Biochemist: The target is a bacterial Hpt domain-containing protein, with this sequence: MSTWTPDDSLVPLDQDHLDVMTDGDREFAAELIEMYRIDTRQRLEILRTALDGMDWERVEREAHTIKGASSNVGTSLVRSVAFELEKLGHSASMDGAGQLLEQLIQEFARAEEALQAWLSRE

The starting design is a 63-residue minibinder: SAFERAGKSFLAIFKKLGSEAAQEQFIKDYEEIKKNVSPDDEEKQIRLLYRKMAEILLSYGEN

Structure prediction before any mutation:
């Protein structure tokens, strides 16, 4: 059983990136963050079911989408874990997939806290 | 108008990201809003635009 951990330099939220993507538009930022939270939570539920059924094509697709959304929002740790899960889906490998999904859920919770804190700044 | 300014700002972001598919989808959505929503109801135009921009960002991430 291999144990993967993310790059130590990654943070739950790349604030500079999110600053650029929202350009000071607080109303847009709130909309983007709310939609990201809802969309990602739903995809995590789909991932759980897909892993239980060994639906590797679905695992790859859902992880790919989370990776892309996270890249645009700046949730760098979520992106990093999603990328690892995407690779496991691509290779149809059970090795550590359940642990990666639990890690993804944990990093998403951290990202939600960071996004809320960022949105609450003046 | 604020709708036109927001549209230009968002288009510039997509050009910076380099995604032609995202740009094409955004332009389509912008024109659809302009066609179907009165320019007198600019708050509705902007609200729909924000929603479409967010949808694209969440769907057209890394290739």
């Amino acid at each position: 059983m291999s144990t993967w951990t993310p790059d130590d330099s990654l943070v739950p939220l790349d604030q500079d990136h999110l600053d650029v993507m929202t350009d000071g538009d607080r109303e847009f930022a709130a909309e983007l963050i709310e939609m990201y939270r809802i969309d990602t939570r739903q995809r995590l539920e789909i991932l759980r079911t897909a892993l239980d059924g060994m639906d590797w094509e679905r695992v790859e697709r859902e992880a790919h989408t989370i990776k892309g959304a996270s890249s645009n929002v700046g949730t760098s740790l979520v992106r990093s874990v999603a990328f690892e899960l995407e690779k496991l889906g691509h290779s149809a490998s059970m090795d550590g997939a359940g642990q990666l999904l639990e890690q993804l859920i944990q990093e998403f919770a951290r990202a939600e806290e960071a996004l809320q804190a960022w949105l609450s700044r003046e | 108008s604020a709708f036109e300014r927001a549209g230009k700002s968002f288009l510039a972001i997509f050009k910076k990201l380099g995604s032609e598919a995202a740009q094409e989808q955004f332009i389509k959505d912008y024109e659809e809003i302009k066609k179907n929503v009165s320019p007198d109801d600019e708050e509705k135009q902007i609200r729909l635009l924000y929603r479409k921009m967010a949808e694209i960002l969440l769907s057209y991430g890394e290739n």

Where does it sit?

Structural biologist: On a mostly helical surface. The target's M21, F28, L32, M35, Y36 and A69 form a hydrophobic patch, bordered by acidic D25, E27 and E31 and by K67, S71, N72 and R79. The binder meets it mainly with helices 1 and 3. Every structure and outcome here is computed rather than measured.

Biochemist: The binder's M53, in helix 3, rests against the target's F28. What is the expected outcome of M53R?

Structural biologist: Greatly diminished binding. The prediction cannot place this design reliably, so there are no new contacts to interpret. A charge may be unwelcome beside that aromatic ring.

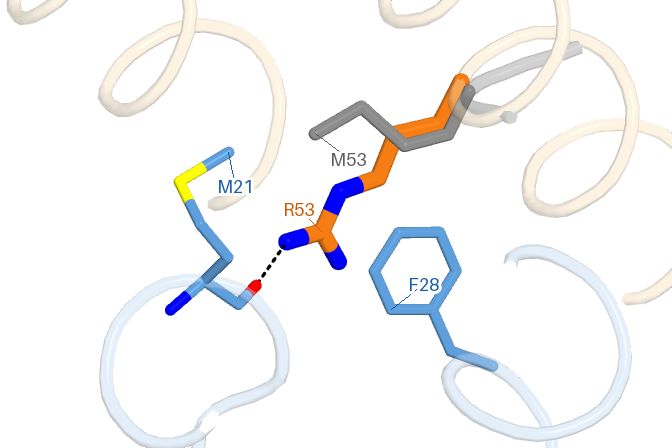
M53R near the target's M21 and F28, with the old side chain gray, the new one orange and target residues blue. These views use one predicted model apiece and draw its polar contacts as dashes; the description keeps to bonds found in a majority of the models.

Biochemist: The binder's Y50, also in helix 3, hydrogen-bonds to the target's D25 and lies against D25, E27 and F28. Is Y50R predicted to improve on the baseline?

Structural biologist: Yes, it is an improvement and becomes the baseline. R50 forms salt bridges with D25 and E27 while still touching E27 and F28. Its positive tip probably suits the acidic edge, and its long stem can lie along the ring. The binder's N63 also gains a backbone hydrogen bond to the target's K67.

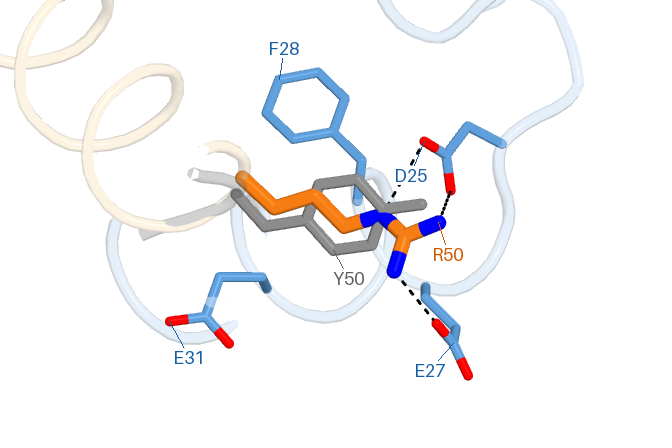
Y50R with the target's D25, E27, F28 and E31.

Biochemist: With R50 in place, M53 still contacts F28. Does M53R do anything to binding now?

Structural biologist: Yes, it is predicted to weaken it sharply, again without a trustworthy bound arrangement. We keep M53.

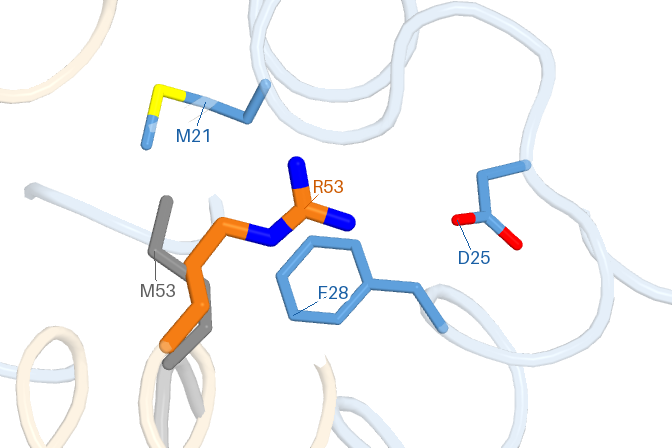
M53R with the target's M21, D25 and F28.

Biochemist: The binder's A6, in helix 1, has no lasting contact with the target. Should A6K be avoided?

Structural biologist: No, it boosts predicted binding, and the baseline now carries Y50R+A6K. K6 makes a salt bridge with the target's D25, likely reaching a charge that alanine could not use. Elsewhere, the binder's Y60 gains a backbone hydrogen bond to N72 and its E62 meets S71, while its L57 leaves F28.

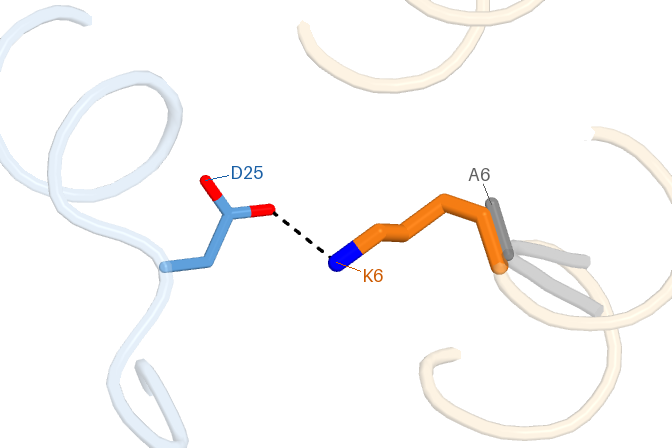
A6K with the target's D25.

Biochemist: The binder's R51, in helix 3, began with a salt bridge to the target's E31, but now only grazes E31 and M35. Could R51E give a tighter hold?

Structural biologist: No, the modelled hold is looser, although L57 regains F28. E51 puts a negative charge near E31, and repulsion is the likely cost. R51 stays.

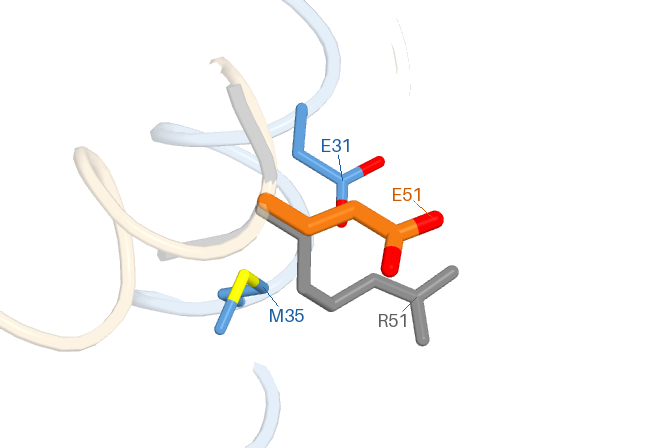
R51E with the target's E31 and M35.

Biochemist: On the baseline with K6 and R50, M53 still leans on F28. Does binding go down after M53R?

Structural biologist: Yes, far down in the prediction. This time R53 is placed, touching F28 and hydrogen-bonding to the backbone of the target's M21. L57 regains F28, but the binder's F10 loses it and E62 loses S71. The new bond probably cannot repay crowding a charged group into a hydrophobic spot.

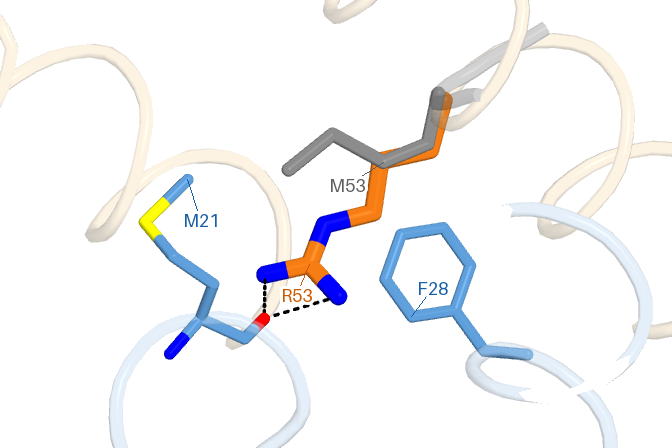
M53R with the target's M21 and F28.

Biochemist: The binder's L58, in helix 3, nestles among the target's L32, M35, Y36 and A69. What do you expect from L58Y?

Structural biologist: Much poorer predicted binding. Y58 keeps M35, Y36 and A69 but loses L32, and both the Y60 bond to N72 and the E62 contact with S71 disappear. The rigid ring may be too bulky, shifting the neighboring binder loop.

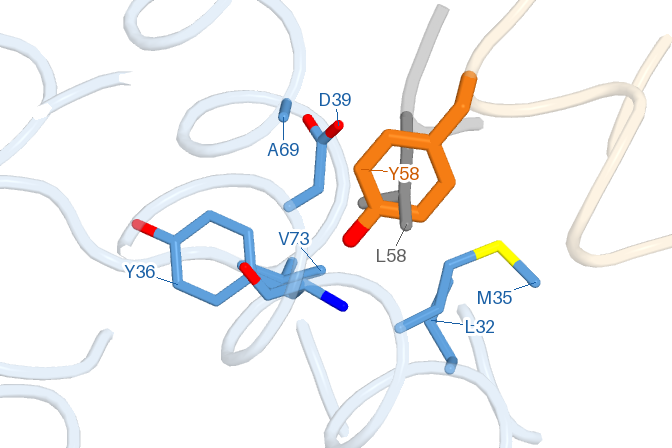
L58Y with the target's L32, M35, Y36, D39, A69 and V73.

Biochemist: Would L58M, replacing the same leucine in that pocket, be an improvement?

Structural biologist: No, it is predicted to be roughly equal, so L58 stays. M58 touches M35, Y36 and A69, and E62 gains a hydrogen bond to S71. Methionine also loses L32, so that loss alone cannot explain the tyrosine result. A flexible chain probably adapts where a ring cannot.

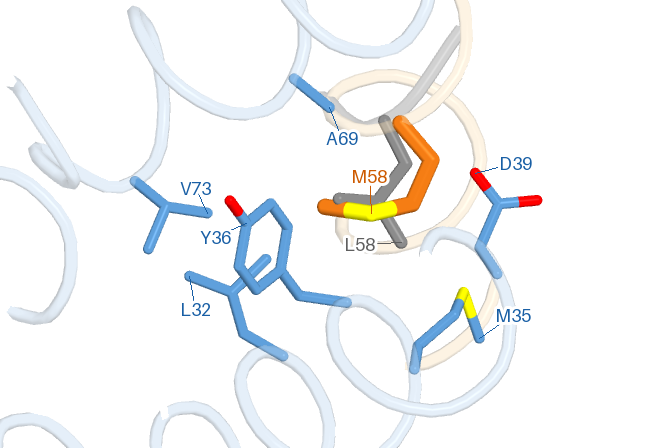
L58M with the target's L32, M35, Y36, D39, A69 and V73.

Biochemist: The binder's R50 pairs with D25 and E27 and lies along F28. Does R50L affect binding?

Structural biologist: Yes, the prediction weakens greatly. L50 still touches E27 and F28, and L57 regains F28, but the salt bridges from position 50 are gone. Hydrophobic contact alone seems insufficient at this acidic edge.

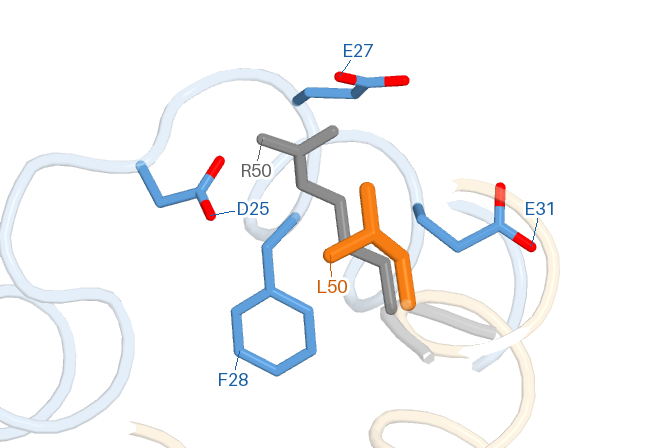
R50L with the target's D25, E27, F28 and E31.

Biochemist: The binder's F26, in helix 2, makes no consistent target contact. Is F26L a swap to avoid?

Structural biologist: Not necessarily; it is computed to be neutral, and is not kept. L26 also stays clear of the target, which probably explains that. Elsewhere, L57 regains F28, E62 hydrogen-bonds to S71 and L58 loses A69, with little net effect.

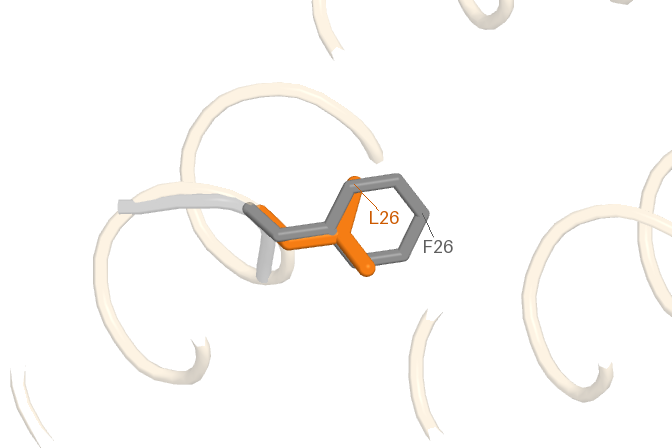
F26L, with no target residue close enough to be drawn.

Biochemist: The binder's S19, in a loop, likewise has no stable contact with the target. Could S19N tighten the hold?

Structural biologist: No, the predicted hold stays similar. N19 finds no partner either, as might be expected of a polar exchange away from the interface. The baseline stands.

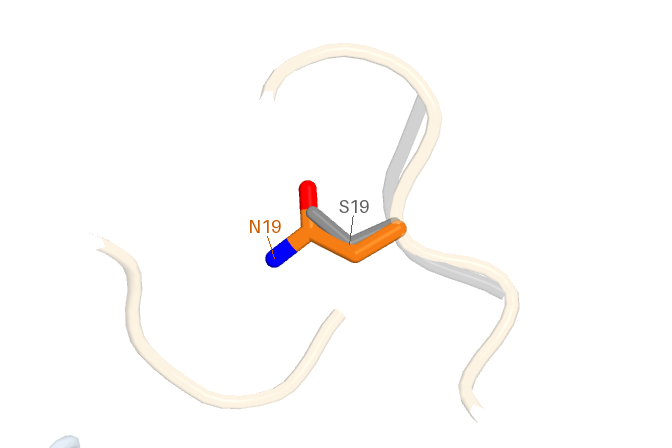
S19N, with no target residue near enough to show.

Biochemist: Back to R50, with its salt bridges to D25 and E27 and its contact with F28. Does R50Q lower binding?

Structural biologist: Yes, predicted binding falls, though less than with leucine. Q50 hydrogen-bonds to D25 and touches F28, but loses E27. Like the original tyrosine, it offers a neutral hydrogen bond, which apparently recovers only part of what arginine supplies.

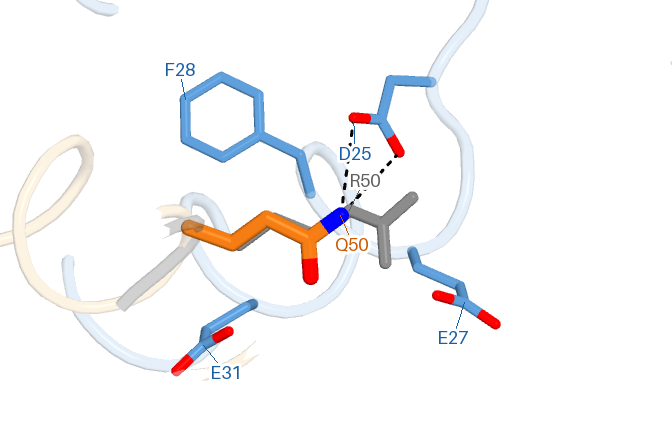
R50Q with the target's D25, E27, F28 and E31.

Biochemist: The binder's F10, in helix 1, sits against the target's F28. What is the expected outcome of F10W?

Structural biologist: Diminished binding, so F10 remains. W10 still touches F28, L57 regains it and E62 hydrogen-bonds to S71, while the binder's E55 loses the target's M35. Those contacts give no clear explanation; the larger ring may simply fit less well.

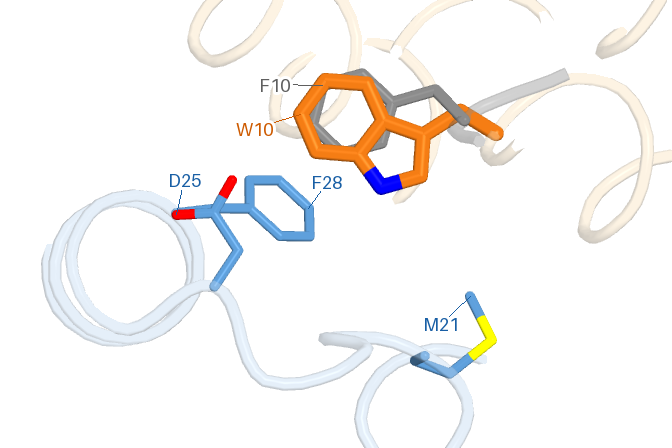
F10W with the target's M21, D25 and F28.

Biochemist: The binder's L57, in helix 3, touches the target's M21, L32 and N72, with a backbone hydrogen bond to N72. Does L57M improve on the baseline?

Structural biologist: No, the two are about equal in the prediction, and L57 stays. M57 preserves all of that and adds F28, while E62 hydrogen-bonds to S71. Either hydrophobic chain seems adequate, and an added contact need not bring a gain.

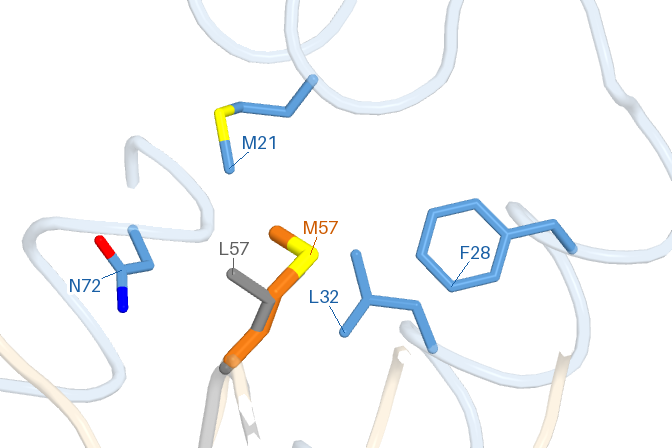
L57M with the target's M21, F28, L32 and N72.

Biochemist: The binder's E62, in the loop after helix 3, lies against the target's K67 and S71 and forms a salt bridge with R79. Does E62D change anything?

Structural biologist: Not really; it is neutral as modelled, and we retain E62. The shorter D62 loses K67 but hydrogen-bonds to S71 and keeps the R79 salt bridge. The charge probably matters more than the length.

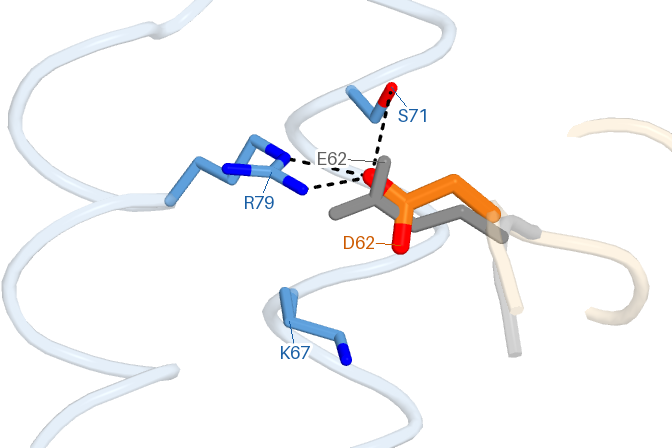
E62D with the target's K67, S71 and R79.

Biochemist: The binder's M53 rests on F28. Should M53F be avoided?

Structural biologist: Yes, predicted binding drops steeply. F53 still touches F28, and only the E62 contact with S71 is lost, so the contacts hardly account for it. Since both arginine and phenylalanine fare badly, I infer that methionine's size and shape matter, beyond being uncharged.

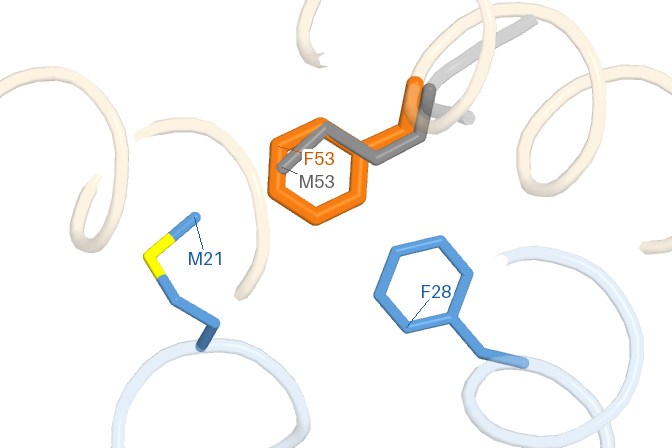
M53F with the target's M21 and F28.

Biochemist: Which design is best overall?

Structural biologist: Y50R+A6K, predicted to bind far better than the start, with a confidently modelled interface. Its sequence is: SAFERKGKSFLAIFKKLGSEAAQEQFIKDYEEIKKNVSPDDEEKQIRLLRRKMAEILLSYGEN

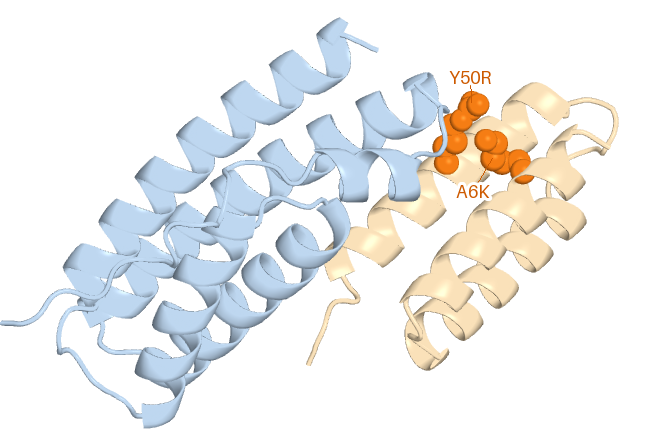
The whole final complex, with the target pale blue, the binder pale orange and the side chains of Y50R+A6K as orange spheres.

Biochemist: So what does this target want from a binder?

Structural biologist: The predictions favor a closely fitted hydrophobic center with complementary charges around it. The binder's F10 and M53 cover the target's F28, while I13 and L17 cover M21. A54, E55, L57 and L58 lie over the region around L32 and M35. Positions 57 and 58 accept leucine or methionine.

At the edges, the predictions favor arginine at binder position 50 for the target's D25 and E27, and lysine at 6 for D25. Either acidic residue serves at 62, opposite R79, though no other kind was tried. Backbone hydrogen bonds from L57 and Y60 engage the target's N72.

They disfavor glutamate at 51 beside the target's E31, leucine or glutamine in place of R50, arginine or phenylalanine at 53, tyrosine at 58 and tryptophan at 10. Around the hydrophobic patch, extra bulk tends to cost predicted binding even when the side chain still touches the target.